# Nanobody mutations against an actinomycete barstar-domain protein

The target is a barstar (barnase inhibitor) domain-containing protein from Actinomycetes, possibly shown here as a single domain. Its binding site combines N-terminal strands, charged loops and a largely hydrophobic helix face.

Target sequence: MIRFFDRQFAEEYETYLAVEMRGDGLHARFDDLTLSVWDDETLADFLDGLVADFRGWTGQRTWRINHLTLNAAFQSGGHVSLGWTLQRWLTRADSWQATLTTWIEAGEELAALASDVRAFVTHS

Starting nanobody (VHH): QVQLVETGGGLVQPGGSLRLSCTASGFGDDYRVMHWVRQAPGKGLEWLSSIRRDGDLTSYADSVKGRFTISRDNAKNTLYLQMNSLQPDDTAVYFCARLEFIIFRSRPSYWGQGTQVTVSS

This is the structural model for those sequences.
């Protein structure tokens, strides 16, 4: 399970969230994630790019901000593996990170995810 | 058990004001942000405003910016919405809420029962 919550629109350009990962034996949380339209690529735009390439790609595509990374790999059979990595500190040796992999069908399921993420993180 | 209770709705004339309250109980400290949302008759949910626990950051939907003010009293676990310059289009059931999005699994957000606000001549 990956949960986004405590969404706060800070300005026209920024959204704050908390993110939580829960799996069997895994619990990780970061309360102060910042999404900005000034980032090189937004999460919503990254996901829309994957949707556009529904026929597949080679290797991994990576979206990264401070504390959160998404790696996407196209699999045989028309599925996408989404590796979500949460990291407390980017540059400290005594940091932790947690990775949870989710699987999604490259067509309608991925398109629905992309649409839902855009709706949740975008100021109306 | 989590409970949210909205009060302060009612009938008001156009241009009038109301103050809504939301009392929260059964919450731990896991959620920092509270929201106001509304549902007009026959329409979907509309997000209105949010406030962080520390009161240091607020945001508003364009439809209510300048007319509505969100606030909270953490000592009373109470959320407020001051609504001014009310118009007939503000007629709706108003809810306080905690919002979340869960990837690949739908979960309900926490909502109160709502309070009716009616703006009419």
């Amino acid at each position: 399970m990956i949960r986004f919550f405590d969404r706060q629109f800070a300005e026209e350009y920024e959204t704050y969230l908390a993110v939580e990962m829960r799996g069997d034996g895994l619990h990780a949380r970061f309360d102060d994630l910042t999404l900005s339209v000034w980032d090189d690529e937004t999460l919503a735009d990254f996901l829309d790019g994957l949707v556009a390439d529904f026929r597949g790609w080679t290797g991994q595509r990576t979206w990264r901000i401070n504390h959160l990374t998404l790696n996407a790999a196209f699999q045989s059979g028309g599925h996408v593996s989404l590796g979500w990595t949460l990291q407390r500190w980017l540059t400290r040796a005594d940091s932790w990170q947690a990775t949870l992999t989710t699987w999604i069908e490259a067509g309608e399921e991925l398109a629905a995810l992309a649409s839902d993420v855009r709706a949740f993180v975008t100021h109306s | 058990q989590v409970q949210l209770v909205e009060t302060g709705g009612g009938l008001v004339q156009p241009g009038g004001s109301l103050r809504l309250s939301c009392t929260a109980s059964g919450f731990g400290d896991d959620y920092r942000v509270m929201h106001w949302v509304r549902q007009a008759p026959g329409k979907g949910l509309e997000w209105l405003s949010s406030i962080r626990r520390d009161g240091d950051l607020t945001s508003y939907a364009d439809s209510v910016k300048g007319r509505f003010t969100i606030s909270r009293d953490n000592a009373k676990n109470t959320l407020y919405l001051q609504m001014n310059s009310l118009q007939p289009d503000d007629t709706a059931v108003y809810f306080c809420a905690r919002l979340e999005f869960i990837i690949f699994r739908s979960r309900p957000s926490y909502w109160g029962q709502g309070t009716q606000v009616t703006v009419s001549s």

All structures and binding outcomes here are inferred by computation rather than measured. Numbering is sequential along each chain and follows no antibody scheme. Target residues are labelled as such, and all others belong to the binder. Each mutant is made from and compared with the reference, the best design so far, which is initially the starting nanobody.

## Arg32Trp and Ile51Arg

Computationally, the binder carrying Arg32Trp and Ile51Arg binds less well than the reference. In CDR1, Arg32 forms a salt bridge with target Asp32 that tryptophan cannot make, while Ile51 in CDR2 only grazes target Gln8. The mutant has no reliable pose, so the cause is uncertain.

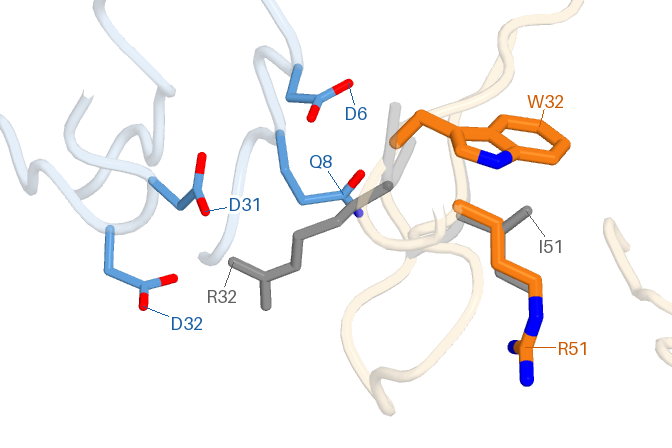
Arg32Trp and Ile51Arg laid onto the reference pose near target Asp6, Gln8 and Asp32, with old side chains gray, new ones orange and target residues blue. These views use one predicted model apiece and draw its polar contacts as dashes; some don't hold up in repeat predictions, and the text doesn't count them.

## His35Asp, Arg52Gln and Thr58His

If we introduce His35Asp, Arg52Gln and Thr58His, predicted binding holds about steady, and the reference stays. The pose shifts: Asp35 pairs with target Arg7, Gln52 hydrogen-bonds to the backbone of target Phe9, and His58 bonds to target Ser124. These gains may be offset by lost links from Asp30 to target Arg29 and from Tyr31 to target Arg3.

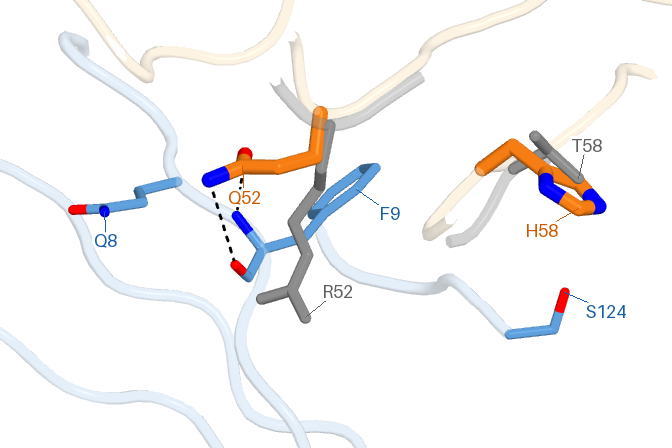
Arg52Gln and Thr58His near target Gln8, Phe9 and Ser124, with the old binder laid onto the new pose.

## Val33Tyr and Thr58Gly

Against the target, the Val33Tyr and Thr58Gly mutant is predicted to perform worse than the reference. Val33 rests against target Asp6 and shares a backbone hydrogen bond with it, whereas Thr58 is peripheral. Tyrosine may crowd that target loop, but no dependable pose confirms this.

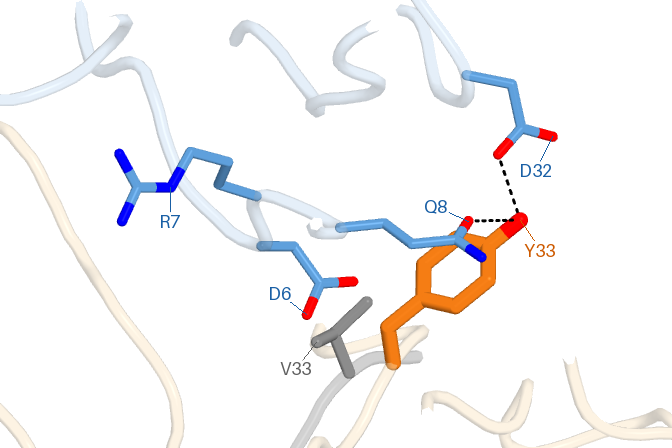
Val33Tyr beside target Asp6, Arg7 and Gln8.

## Tyr31Gln, Arg32Ser and Ile103Pro

Consider Tyr31Gln, Arg32Ser and Ile103Pro. Predicted affinity falls below the reference, and the pose is unresolved. Ile103 in CDR3 normally pairs backbone to backbone with target Ile2, an arrangement that proline, lacking an amide hydrogen, could disrupt. The ring of Tyr31, which lies against target Phe5, and the charge of Arg32 also disappear.

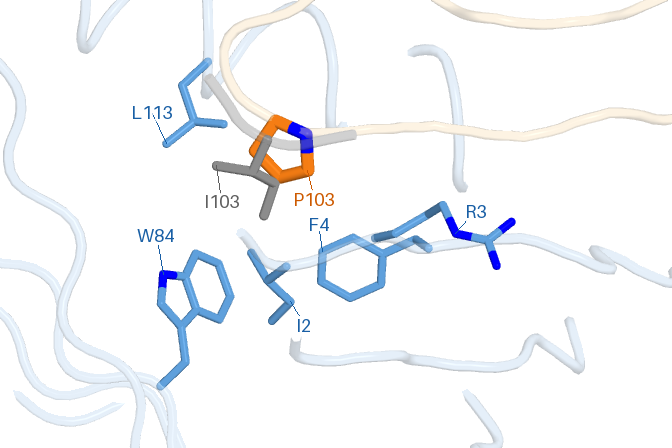
Ile103Pro among target Ile2, Phe4, Trp84 and Leu113.

## Leu57Arg, Phe101Leu and Ser106Gly

With Leu57Arg, Phe101Leu and Ser106Gly, predicted affinity rises far above the reference, and this mutant replaces it. Arg57 preserves packing against target Gln8 and Tyr16. Leu101 retains the backbone bond to target Phe4 and most of the hydrophobic contacts.

Next to Gly106, Arg107 gains a salt bridge with target Asp116 and leans on target Phe120. A smaller residue at 101 and a flexible glycine may let CDR3 settle against the helix, although no mutation is tested alone.

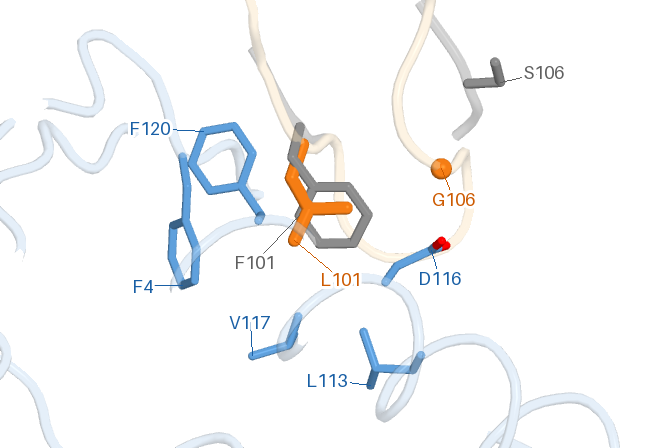
Phe101Leu and Ser106Gly near target Phe4, Asp116 and Phe120.

## Tyr31Phe and Arg32Thr

Tyr31Phe with Arg32Thr seems to diminish predicted affinity. Phe31 still meets target Phe5 but lacks the hydroxyl for a hydrogen bond to target Arg3. Thr32 hydrogen-bonds to target Asp6, giving up arginine's salt bridges with target Asp6 and Asp32. Either polar loss could contribute.

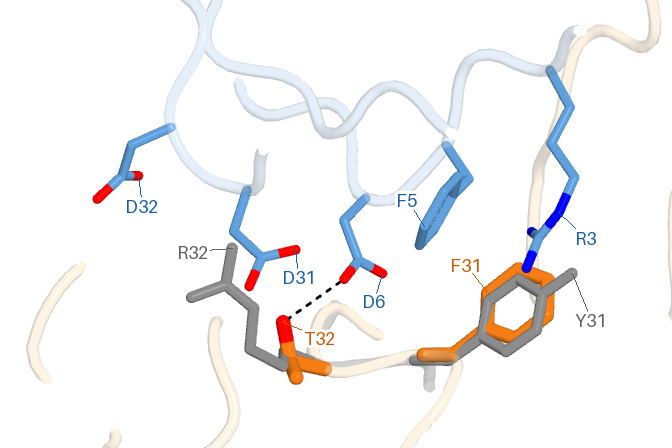
Tyr31Phe and Arg32Thr near target Arg3, Phe5, Asp6 and Asp32.

## Thr58Glu and Arg107Val

The binder carrying Thr58Glu and Arg107Val is computed to bind less favorably than the reference. Position 58 makes little contact with either residue. Valine at 107 loses both the salt bridge to target Asp116 and the packing against target Phe120, which looks the likelier cause.

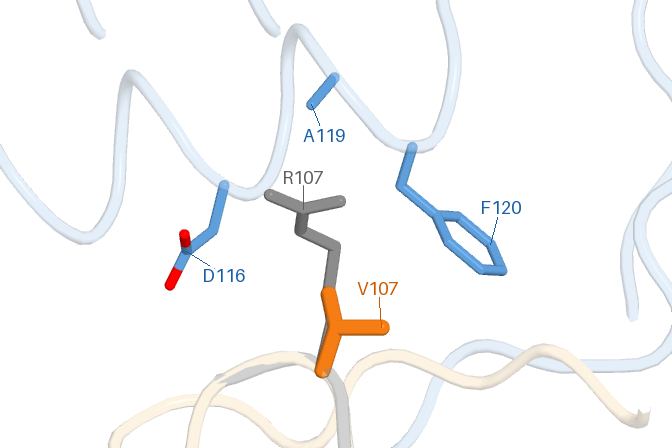
Arg107Val opposite target Asp116, Ala119 and Phe120.

## Ile51Gln and Leu101Ser

If we introduce Ile51Gln and Leu101Ser, we expect much looser binding. Ile51 hardly reaches the target, but Leu101 nestles among target Phe4, Val117 and Phe120. A small polar serine would plausibly leave this hydrophobic patch unfilled, though the mutant cannot be placed reliably.

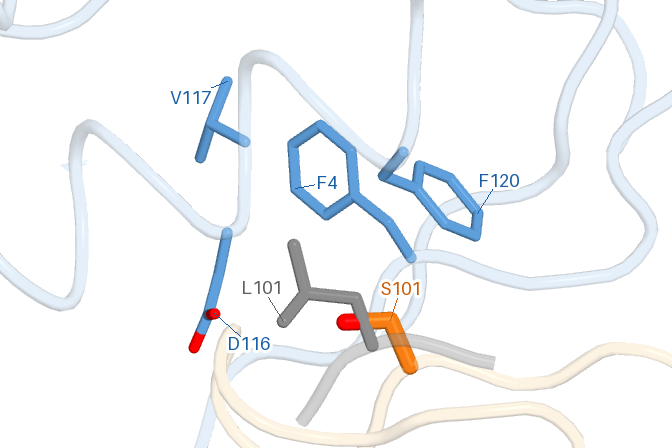
Leu101Ser among target Phe4, Val117 and Phe120.

## Asp30Ser, Tyr31Phe and Phe104Gly

The Asp30Ser, Tyr31Phe and Phe104Gly mutant is predicted to perform better against the target and becomes the reference. Ser30 gives up salt bridges with target Arg3 and Arg29 but has hydrogen bonds to both, and Phe31 lies against target Arg3 and Phe5. Gly104 loses the packing against target Thr102 and Ile104, while Ile103 picks up the contact with that threonine. Tyr31Phe also occurs in an earlier, weaker mutant, so its companions appear to matter.

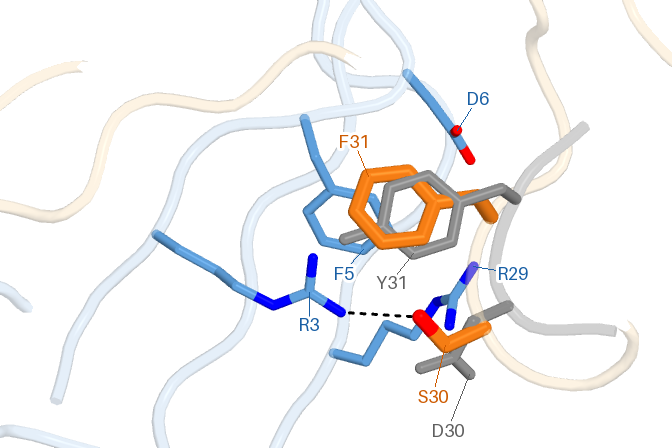
Asp30Ser and Tyr31Phe near target Arg3, Phe5 and Arg29.

## Asp29Ile and Arg57Asn

Consider Asp29Ile and Arg57Asn. Relative to the reference, modelled affinity is sharply lowered. Asn57 keeps the backbone bond to target Gln8 but loses arginine's packing against target Gln8 and Tyr16 and its salt bridge with target Asp32, suggesting that reach matters here. Asp29 makes little contact, yet nearby Phe31 loses its packing, so CDR1 may suffer too.

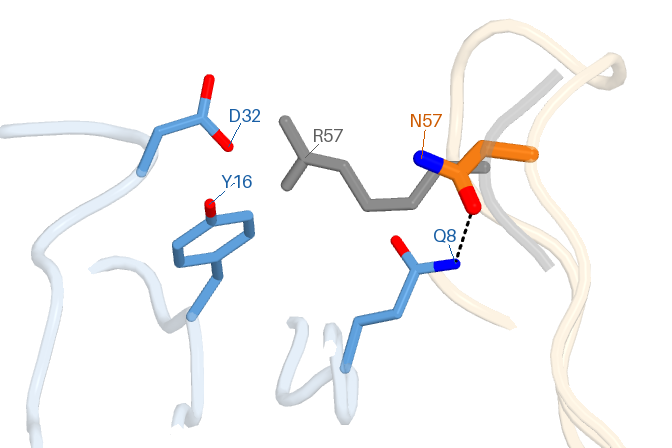
Arg57Asn near target Gln8, Tyr16 and Asp32.

## Arg32Gly and Arg52Asn

With Arg32Gly and Arg52Asn, predicted affinity sinks below the reference. Both arginines pair with target Asp32, and neither replacement does. Phe31 also comes away from target Arg3 and Phe5. A new salt bridge between Asp29 and target Arg29 apparently fails to compensate.

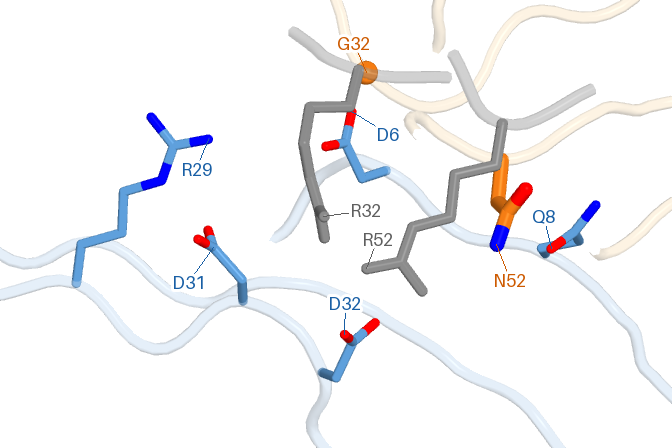
Arg32Gly and Arg52Asn near target Asp6, Gln8 and Asp32.

## Asp29Glu, Phe31Ile and Val33Ala

Together, Asp29Glu, Phe31Ile and Val33Ala seem to diminish computed affinity greatly. In the reference, Phe31 covers target Arg3 and Phe5, and Val33 fits against target Asp6 and Gln8. Shrinking both may loosen CDR1, but there is no trustworthy pose to check.

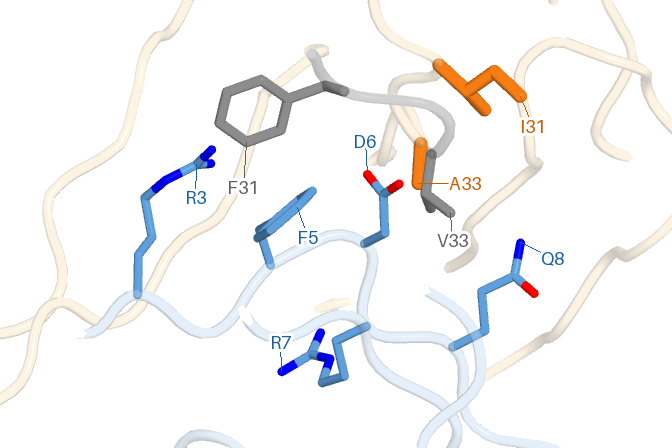
Phe31Ile and Val33Ala near target Arg3, Phe5, Asp6 and Gln8.

## Arg32Asn, Ser50Glu and Glu100Leu

Computationally, the binder carrying Arg32Asn, Ser50Glu and Glu100Leu binds far less well than the reference, with no clear pose. Leucine cannot reproduce the salt bridge from Glu100 to target Arg3, nor asparagine that from Arg32 to target Asp32. Glu50 adds bulk and charge near target Gln8, and these effects cannot be separated.

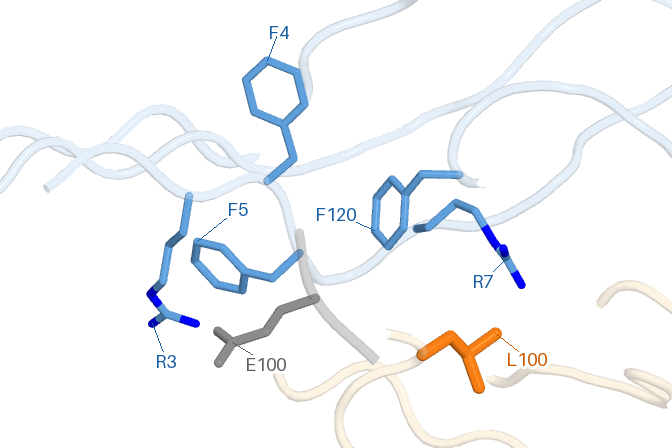
Glu100Leu laid onto the reference pose near target Arg3 and Phe5.

## His35Gln, Ile103Trp and Arg107Ile

If we introduce His35Gln, Ile103Trp and Arg107Ile, the prediction is much looser binding and an uncertain pose. Tryptophan may overfill the space that Ile103 occupies between target Ile2, Trp84 and Leu113. Ile107 cannot form the salt bridge with target Asp116, and replacing His35 may disturb its contact with target Arg7.

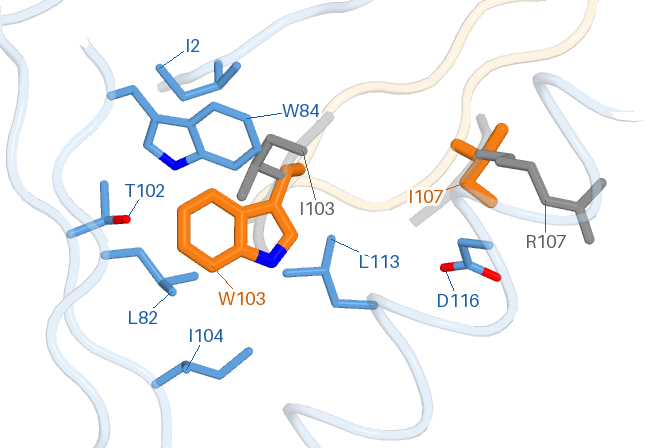
Ile103Trp and Arg107Ile near target Ile2, Trp84, Leu113 and Asp116.

## Val33Tyr, His35Asp and Leu101Met

Against the target, the Val33Tyr, His35Asp and Leu101Met mutant is predicted to perform far worse than the reference. Met101 reproduces leucine's contacts, whereas Tyr33 loses the backbone bond to target Asp6 and Asp35 only brushes target Arg7. Phe31 also leaves target Phe5. This points toward CDR1, although Arg107 loses its contact with target Phe120 as well.

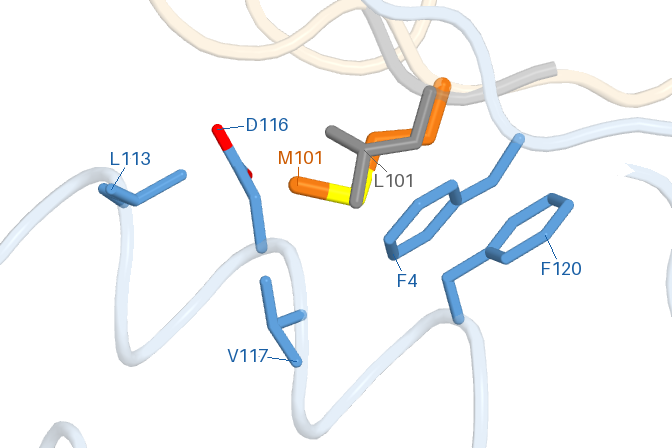
Leu101Met among target Phe4, Val117 and Phe120.

## Ser50Phe and Ile103Tyr

Consider Ser50Phe and Ile103Tyr. Expected affinity is much lower than that of the reference. Each adds an aromatic ring, one near target Arg7 and Gln8, the other in the hydrophobic pocket by target Trp84. Crowding is plausible at either site, but the modelled placement is too uncertain to tell.

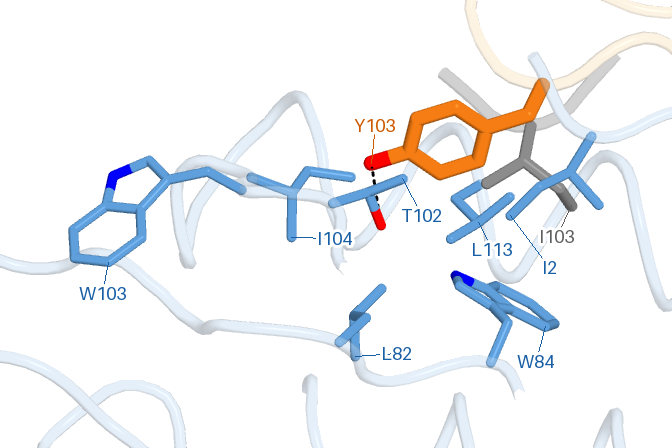
Ile103Tyr among target Ile2, Trp84, Thr102 and Leu113.

## Val33Ile, Ser50Gly and Arg107Thr

With Val33Ile, Ser50Gly and Arg107Thr, predicted affinity sinks far below the reference, and no convincing pose emerges. Threonine lacks the charge and reach with which Arg107 engages target Asp116 and Phe120. Added bulk at 33, against target Asp6, or extra flexibility at 50 could also contribute.

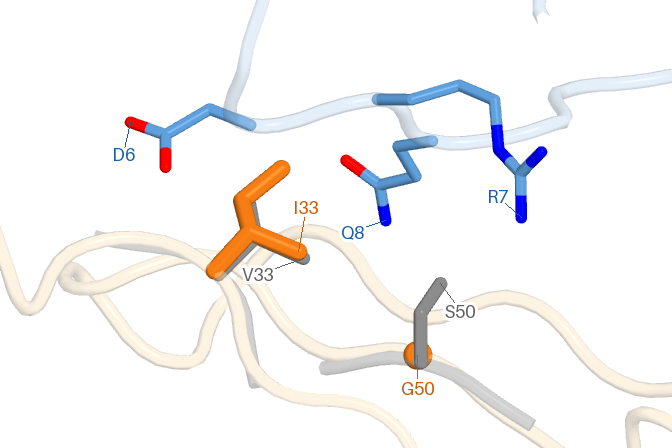
Val33Ile and Ser50Gly beside target Asp6, Arg7 and Gln8.

## Arg32Ser and Leu99Phe

Arg32Ser with Leu99Phe seems to enhance predicted affinity, and both are kept. Ser32 retains the backbone bond to target Asp6 and exchanges the salt bridge with target Asp32 for another hydrogen bond to target Asp6. Ser50 regains a hydrogen bond to target Gln8, while Phe99, like leucine, only skims the target. Thr32 makes similar bonds in a weaker mutant, so the contacts do not fully explain the gain.

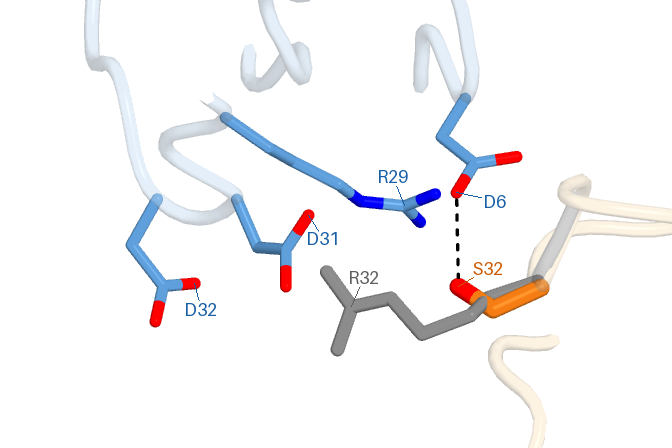
Arg32Ser near target Asp6, Arg29, Asp31 and Asp32.

## The resulting design

The best design carries Asp30Ser, Tyr31Phe, Arg32Ser, Leu57Arg, Leu99Phe, Phe101Leu, Phe104Gly and Ser106Gly. It is predicted to bind far better than the starting nanobody, with a confidently modelled interface.

Final sequence: QVQLVETGGGLVQPGGSLRLSCTASGFGDSFSVMHWVRQAPGKGLEWLSSIRRDGDRTSYADSVKGRFTISRDNAKNTLYLQMNSLQPDDTAVYFCARFELIIGRGRPSYWGQGTQVTVSS

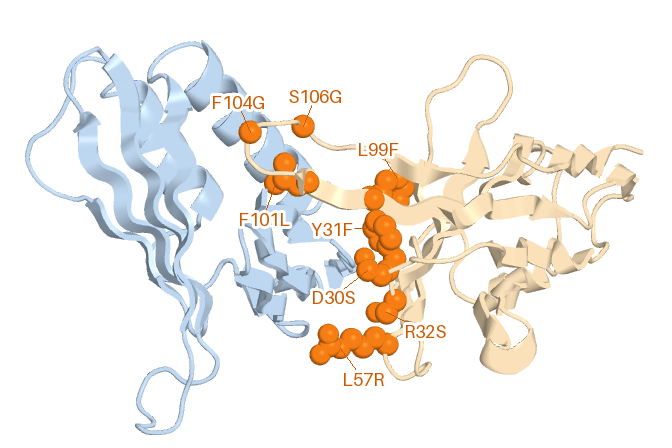
The final complex, with the target pale blue, the binder pale orange and side chains that differ from the start as orange spheres.

## What the predictions favor

The predictions favor a CDR3 that pairs its backbone with target Ile2 and Phe4 and fills the neighboring hydrophobic surface with medium-sized aliphatic side chains, Leu101 and Ile103. Complementary charges flank them: Glu100 meets target Arg3, and Arg107 meets target Asp116. Glycine is accommodated at 104 and 106.

In CDR1, the favored pattern is an aromatic ring at 31 against target Phe5, a compact valine at 33, and hydrogen-bonding residues at 30 and 32, where charge is not essential. In CDR2, it is a long side chain at 57 across target Gln8 and Tyr16, with Arg52 and Arg57 pairing with target Asp32 and a small Ser50 bonding to target Gln8.

Because mutations always come in groups, individual preferences remain inferences. The predictions argue against proline or large aromatics at 103, serine at 101, tyrosine at 33, bulky residues at 50, a short side chain at 57, and loss of charge at 100 or 107.